The target is single-stranded DNA-binding protein from Actinomycetes.

Target sequence: MAGEPVITVVGNLTDDPDIRTTPSGDTVAHFTVASTPRTFDRRSNEWRDSSETLFLRCSAWRQEAEHVAESLTRGTRVIVQGRLRQRTYETRQGEKRTVVECEADEVGPSLRFAGAKVTKESRTSALAGDRFGAAPPAGGAPDRDDGERHAPRESELPF

Starting minibinder sequence: SEEEFEKEFEAFMKKFVKAAKKAVKENDKNESGEFSEEYVKLLDQFKKDYPEAYDNIAFYYGYLQ

Predicted structure:
């Protein structure tokens, strides 16, 4: 939490969120936001896409994860505010690689091109969510270390 | 061989990333929110042929872009 960069990214989901339950019983949703910057071309008086697209892996936890999985699908344009985390892994060949991921604090559909209906949670669920959301975990995950827990170890990856 | 597998995966990832960039740009302009059939097919292939890599897709974005 303290010292971690906070960012806001707007982009489209590349796939439906992948929601899972950890061994400890916590719910997590993973999704990727693809954001392509646009520049204004004065000659054509049109906005044009940059050749560079940012792909950012995001994670949401507990009640927010459930809302994400129920509400958002592949292609949905979203606004995500969260905290960046850097992770390092090692390939089978012993090469070290670094990735930046985002622990989402807020996720919502972008209303620029679509409408949405909001369904309010019950007060009991809201109280439970407040307790879990008040102390974000160190390293961007629950207090338990679940870095590669949802996926195979780095030595099992093709690269 | 492992070397052949790695080359095939790398070639697939380059193709997938290229298609994903195109699909995202087209989707952002197309208010339907649907991705092209080309992208969806590659996405399905990714999950089928390389499920462990797909589960860890974040590790590959920075390397192949």
């Amino acid at each position: 939490m303290a010292g971690e960069p906070v960012i806001t990214v707007v982009g489209n989901l590349t796939d439906d969120p992948d929601i899972r339950t950890t061994p400890s019983g916590d719910t997590v949703a993973h999704f990727t936001v693809a954001s392509t910057p646009r520049t204004f071309d004065r000659r054509s008086n049109e906005w044009r896409d940059s050749s560079e697209t940012l792909f950012l892996r995001c994670s949401a936890w507990r009640q927010e994860a459930e809302h994400v999985a129920e509400s958002l699908t592949r292609g949905t344009r979203v606004i995500v505010q969260g905290r960046l985390r850097q992770r390092t892994y090692e390939t089978r060949q012993g090469e070290k690689r670094t990735v930046v991921e985002c622990e989402a604090d807020e996720v919502g559909p972008s209303l620029r091109f679509a409408g949405a209906k909001v369904t309010k949670e019950s007060r009991t669920s809201a109280l439970a969510g407040d307790r879990f959301g008040a102390a974000p975990p160190a390293g961007g995950a629950p207090d338990r270390d679940d870095g590669e827990r949802h996926a195979p170890r780095e030595s099992e990856l093709p690269f | 061989s492992e070397e052949e597998f790695e080359k095939e995966f790398e070639a697939f990832m380059k193709k997938f990333v290229k298609a994903a960039k195109k699909a995202v740009k087209e989707n952002d302009k197309n208010e339907s929110g649907e991705f092209s059939e080309e992208y969806v097919k590659l996405l399905d292939q990714f999950k089928k042929d390389y499920p462990e890599a797909y589960d860890n897709i974040a590790f590959y974005y920075g390397y192949l872009q």

Nothing here is measured experimentally; all structures and binding effects are computational predictions.

Might p.Val40Gln, in the binder's second helix, be expected to weaken binding?

Prediction: Yes, much poorer binding is expected. Val40 rests against target Arg74, whereas the variant cannot be placed reliably on the target. A compact, nonpolar side chain may better suit the hydrocarbon stem of that arginine.

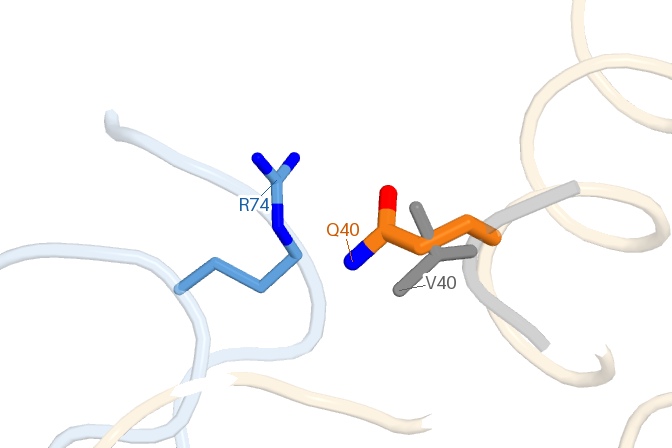
Binder mutation p.Val40Gln beside target Arg74, with the old side chain gray, the new one orange and target residues blue. Dashes in these pictures mark polar contacts in a single prediction; a bond that most other predictions lack is treated as absent in the text.

How does a variant with p.Asp28Trp in helix 1 and p.Tyr54Ile in helix 3 compare with the starting design?

Prediction: It falls far short, with no dependable binding mode. The mutations remove Asp28's salt bridge to target Arg77 and the tyrosine that hydrogen-bonds to target Asp15. Either loss could be responsible.

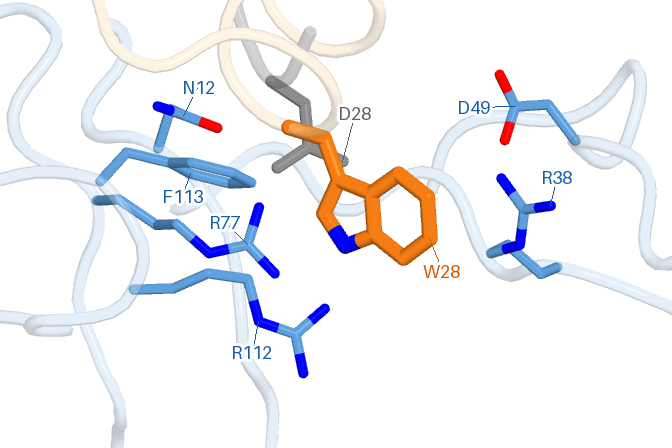
Mutation p.Asp28Trp near target Asn12, Arg77 and Phe113.

Suppose we introduce p.Phe9Tyr in helix 1. What happens to binding?

Prediction: Binding drops sharply. Phe9 lies against target Pro158 and Phe159, and with tyrosine the binder's placement becomes uncertain. The added hydroxyl may be unwelcome in nonpolar surroundings, though the contacts hardly explain so large an effect.

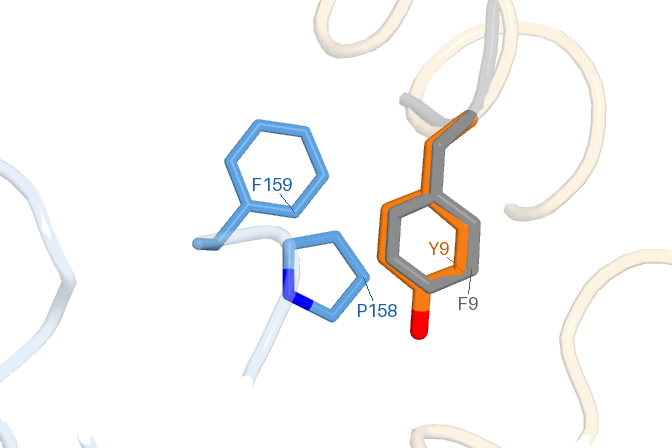
Mutation p.Phe9Tyr, overlaid on the earlier design's pose, with target Pro158 and Phe159.

Might p.Phe59Lys, in helix 4, make the design bind more poorly?

Prediction: Yes, it should bind less well. Phe59 touches target Tyr89 and Leu157. Lysine keeps Tyr89, adds a backbone hydrogen bond there and reaches target Val99, but leaves Leu157. Helix 1 also loses contacts with the target's tail, so the gains apparently fail to cover the losses.

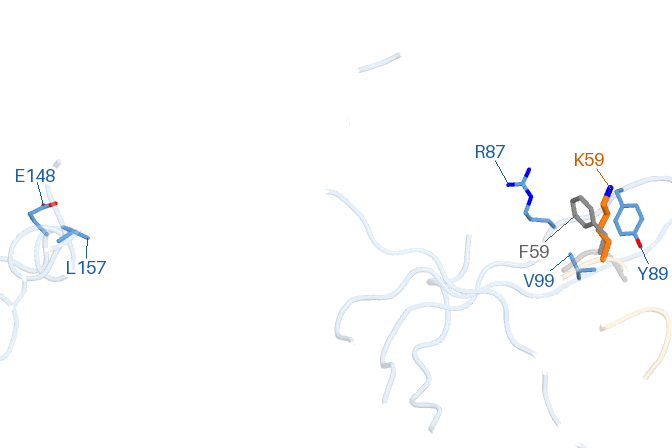
Mutation p.Phe59Lys among target Tyr89, Val99 and Leu157.

How does affinity compare when p.Ala20Gly in helix 1 accompanies p.Val40Thr?

Prediction: It is far below that of the starting design, which remains the best design so far. Ala20 meets target Phe55 and Val40 meets target Arg74, but the variant has no trustworthy pose. Glycine may loosen the helix, and threonine, like glutamine earlier, makes position 40 polar; their effects cannot be separated.

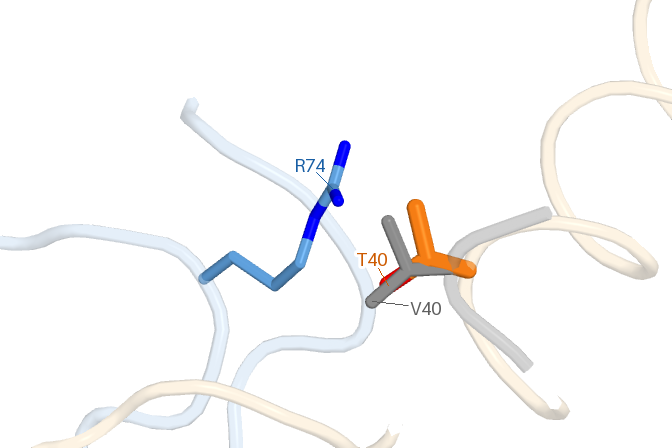
Mutation p.Val40Thr next to target Arg74.

What happens to binding with p.Ile57Tyr, in helix 4?

Prediction: Binding increases, making this the best design so far. Isoleucine touches only target Arg57. Tyrosine keeps that contact, reaches target Val99 and hydrogen-bonds to the backbone of target Phe55. A broad ring with a polar tip plausibly suits these strands, which offer both side chains to lie against and accessible backbone.

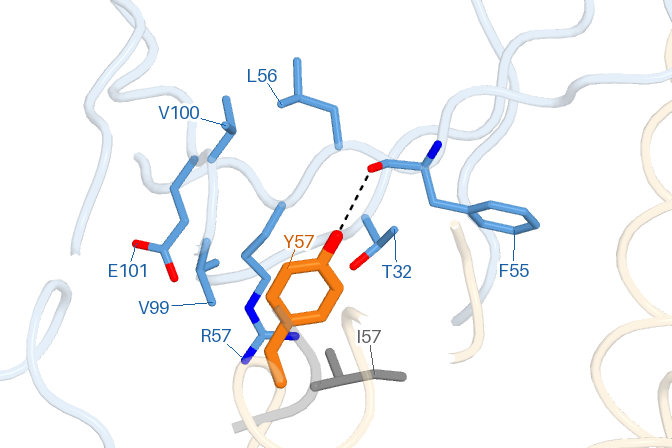
Mutation p.Ile57Tyr with target Phe55, Arg57 and Val99.

With Tyr57 carried forward, might p.Val24Glu in helix 1 plus p.Phe59Tyr be expected to tighten binding?

Prediction: No; binding should be much poorer. Val24 sits against target Ala34 and Phe59 against target Leu157, and no reliable complex emerges once both change. Pressing a charge against alanine's methyl group is a plausible cost, though this pair does not isolate it.

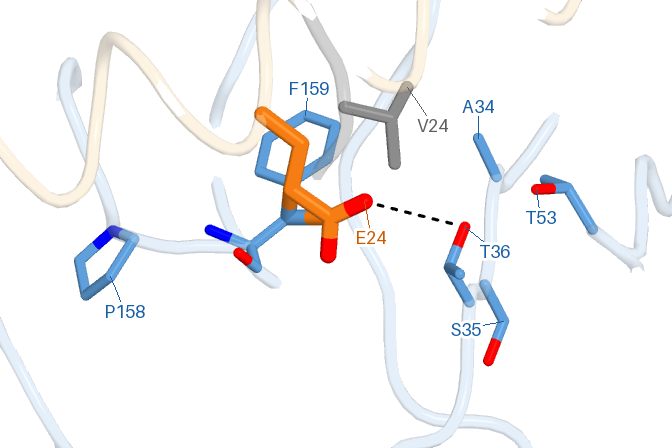
Mutation p.Val24Glu near target Ala34, Thr36 and Thr53.

How does p.Asn56Trp, in the loop before helix 4, compare with the best design so far?

Prediction: It falls far short. Tryptophan touches target Leu157 just as asparagine does, but the binder shifts. Tyr57 loses its contacts with target Phe55 and Arg57, and Lys29 its salt bridge to target Asp49. Accommodating the large ring may pull other positions out of register.

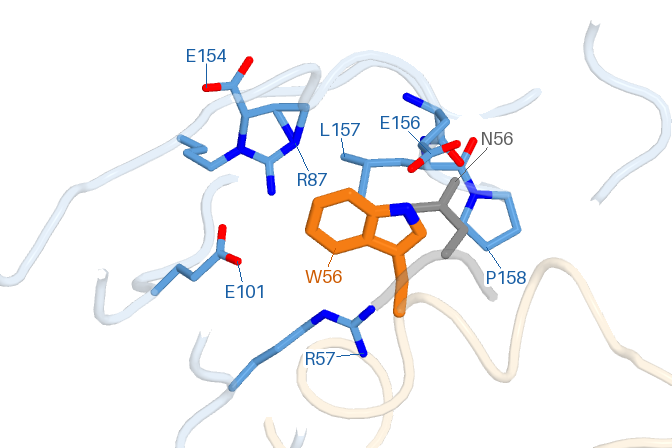
Mutation p.Asn56Trp with target Arg57, Arg87 and Leu157.

Suppose helix 4 receives p.Tyr60Asn. What happens to binding?

Prediction: Binding decreases greatly. Tyr60 only grazes target Arg57 and asparagine makes no lasting contact, so direct interactions explain little. The binder moves, however, and helix 1 loses contacts with target Phe55, Ala34 and Thr36. The ring may help maintain the binder's own shape.

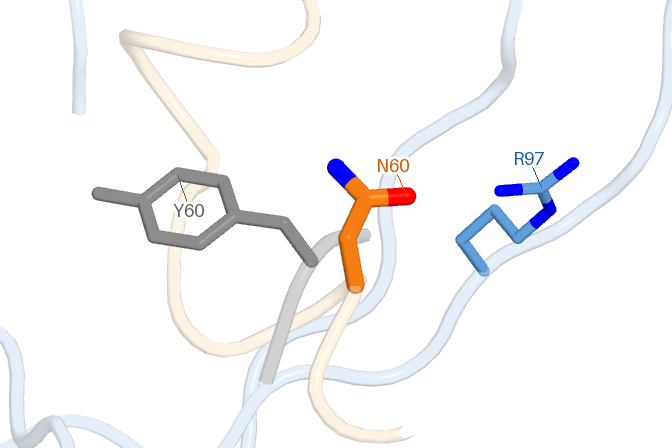
Mutation p.Tyr60Asn near target Arg97, with the old binder overlaid on the new pose.

Might p.Tyr61Met, also in helix 4, be expected to lower affinity?

Prediction: Yes, poorer binding is expected. Tyr61 leans on target Val99, while methionine meets target Phe55 instead, and Tyr57 loses its hydrogen bond to the target backbone. A rigid ring may seat this helix better than a flexible chain does.

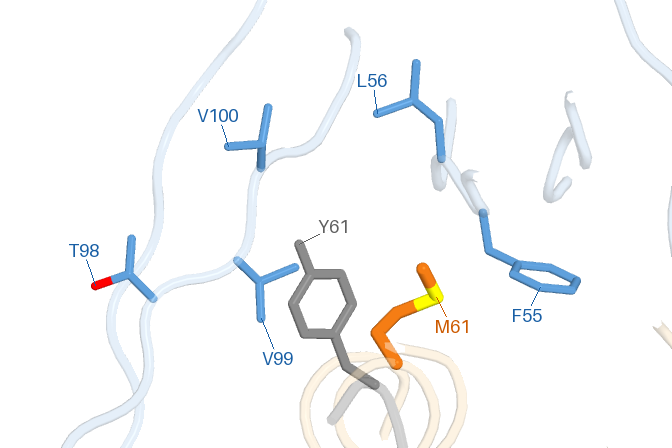
Mutation p.Tyr61Met among target Phe55, Val99 and Val100.

Where does p.Ala20Leu stand against the best design so far?

Prediction: It falls short. Leucine keeps alanine's contact with target Phe55 and adds target Ala34, but the binder repositions, taking Val24 off Ala34 and Lys21 off Phe55. The extra bulk seems to displace neighbors that already fit.

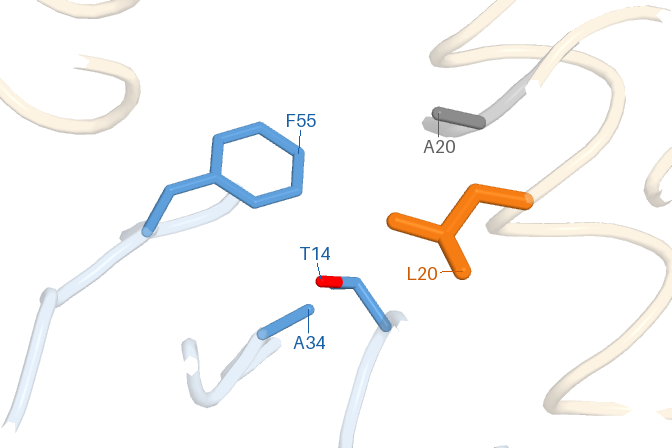
Mutation p.Ala20Leu with target Thr14, Ala34 and Phe55.

What happens to binding if p.Asn27Val, in helix 1, is introduced together with p.Phe59Tyr?

Prediction: Binding increases, and both mutations are carried forward. Position 27 trades a hydrogen bond to the backbone of target Gly75 for a light touch on target Asn12, while position 59 leaves target Leu157 and just brushes target Arg97. These contacts do not explain the gain, and neither mutation can claim it alone. Tyr59 being acceptable here does point to Glu24 as the likelier problem earlier.

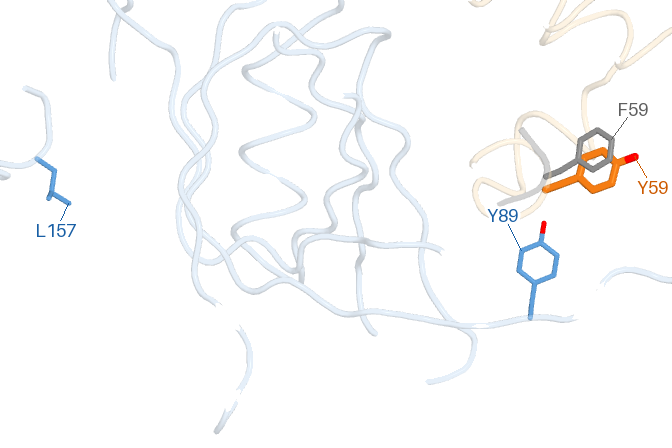
Mutation p.Phe59Tyr with target Tyr89 and Leu157.

Might a variant with p.Leu43Ile in helix 2 and p.Tyr61Arg bind more poorly?

Prediction: Yes, far more poorly, with no convincing placement on the target. Leu43 contacts target Asp15, while Tyr61 lies on target Val99 and hydrogen-bonds to the backbone of target Val100. Losing the ring may hurt, as the methionine variant suggests, but isoleucine's different branching could contribute too.

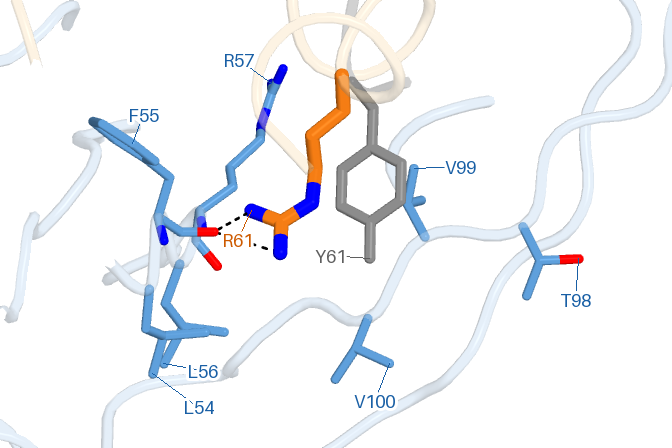
Mutation p.Tyr61Arg near target Phe55, Arg57, Val99 and Val100.

How does p.Asn56Trp compare with the best design so far, now that Val27 and Tyr59 are present?

Prediction: It falls short again. Asn56 has no persistent partner here, whereas tryptophan reaches target Tyr89, Pro152 and Leu157. Yet the binder shifts, separating Tyr57 from target Arg57 and Ala58 from target Tyr89. New loop contacts appear to be a poor exchange for the seating of helix 4.

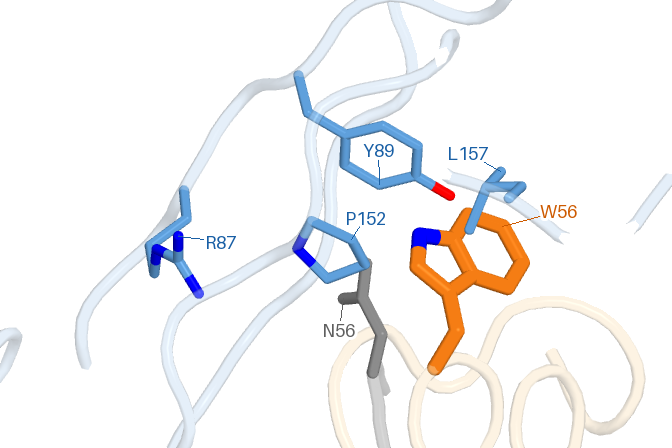
Mutation p.Asn56Trp among target Tyr89, Pro152 and Leu157.

Suppose we introduce p.Tyr57Glu. How does binding respond?

Prediction: Binding decreases. The tyrosine lies across target Arg57 and Glu101. Glutamate forms a salt bridge with that arginine, but also approaches the like charge of target Asp18, and the pose changes. Repulsion and the lost ring surface probably outweigh the new ion pair.

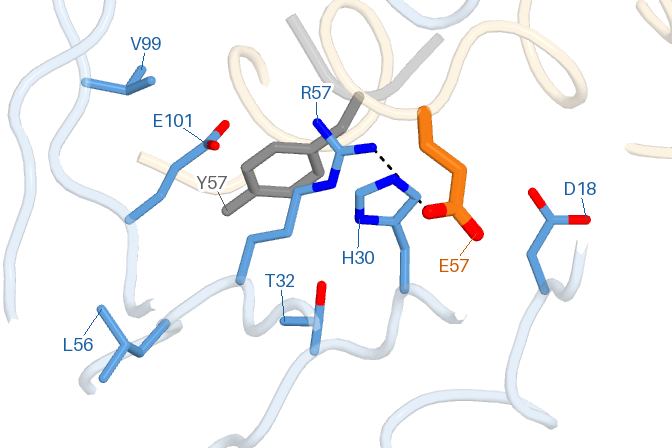
Mutation p.Tyr57Glu with target Asp18, Arg57 and Glu101.

Might p.Tyr39Trp in helix 2, combined with p.Tyr57Arg, be expected to strengthen binding?

Prediction: No; much weaker binding is expected. Tryptophan touches target Thr14 without Tyr39's hydrogen bond to its backbone. In a shifted pose, the new arginine leaves the site Tyr57 occupied and pairs with target Asp15, which loses its salt bridge to binder Lys47. Either mutation may be costly.

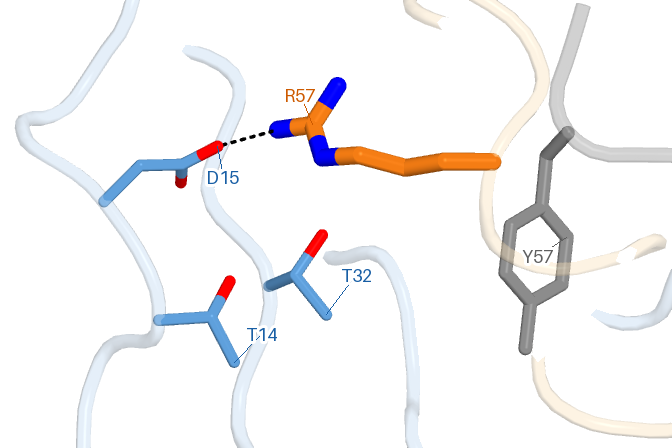
Mutation p.Tyr57Arg near target Thr14, Asp15 and Thr32, with the old binder overlaid on the new pose.

How does p.Glu31Gln, in the loop after helix 1, compare in affinity?

Prediction: It closely matches the best design so far and is not carried forward. Both side chains rest against target Phe113, suggesting that the charge matters little here.

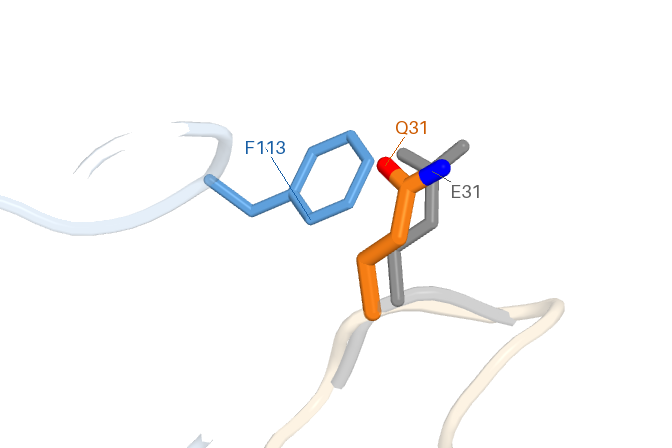
Mutation p.Glu31Gln beside target Phe113.

What happens to binding with p.Phe35Met, in the loop before helix 2?

Prediction: Binding increases, and Met35 is kept. Phenylalanine spans target Leu13, Thr14, Arg74 and Gly75; methionine retains only Arg74 and Gly75. Meanwhile, Val27 settles against target Asn12, Asp28 hydrogen-bonds to it, and Lys25 bonds to the backbone of target Ser50. The slimmer, flexible side chain may let helix 1 sit more snugly.

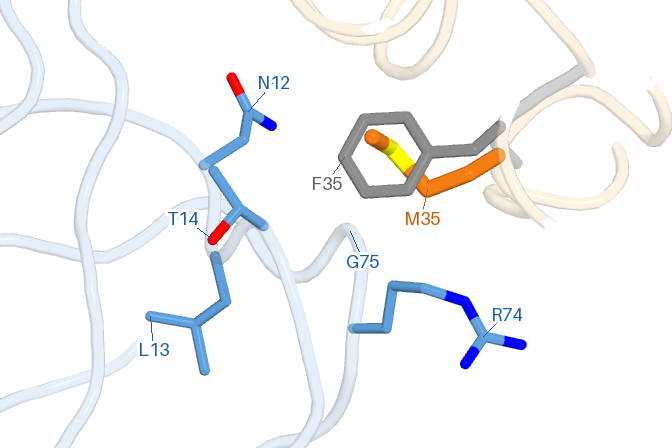
Mutation p.Phe35Met with target Asn12, Leu13, Thr14, Arg74 and Gly75.

Might p.Asp28Leu together with p.Tyr59Gly be expected to weaken binding?

Prediction: Yes, by a wide margin. Leucine still touches target Phe113 but cannot make Asp28's hydrogen bond to target Asn12 or its salt bridge to target Arg77. Position 59 goes from skimming target Arg97 to skimming Thr98 and Val99, and the binder shifts. Both the lost polar bonds and a glycine-weakened helix are plausible causes.

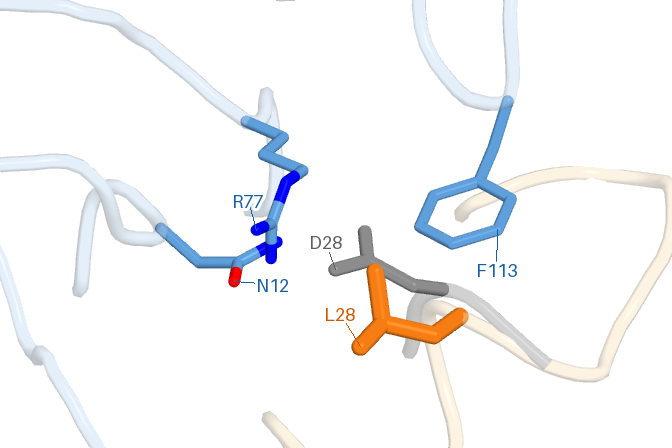
Mutation p.Asp28Leu among target Asn12, Arg77 and Phe113.

The best design overall carries p.Asn27Val, p.Phe35Met, p.Ile57Tyr and p.Phe59Tyr. It is predicted to bind far better than the starting design, with a confidently modelled interface.

Final sequence: SEEEFEKEFEAFMKKFVKAAKKAVKEVDKNESGEMSEEYVKLLDQFKKDYPEAYDNYAYYYGYLQ

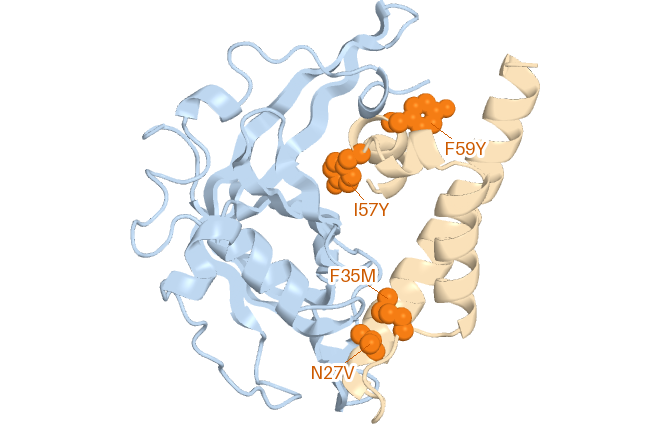
The final complex, with the target pale blue, the binder pale orange and side chains that differ from the start as orange spheres.

For this target, the predictions favor tyrosines at binder positions 57 and 61, where their rings lie against the target's strands and they hydrogen-bond to its backbone at Phe55 and Val100. They favor modest nonpolar side chains at close contacts: Ala20 against target Phe55, Val24 against target Ala34, and Val40 and a flexible Met35 against target Arg74. Val27 and Tyr59 are supported as a pair, while position 31 accepts glutamate or glutamine.

The favored design also matches charges, pairing binder Asp28, Lys29, Lys47 and Asp55 with target Arg77, Asp49, Asp15 and Arg20 respectively, and keeps hydrogen bonds from Tyr39 and Tyr54, although no variant tests these positions alone. The predictions argue against bulk at 20 or 56, charge at 57 and probably 24, lysine at 59, polarity at 40, and changing Phe9 to tyrosine or Tyr60 to asparagine. Above all, they favor preserving how helices 1 and 4 sit on the target over adding contacts that dislodge them.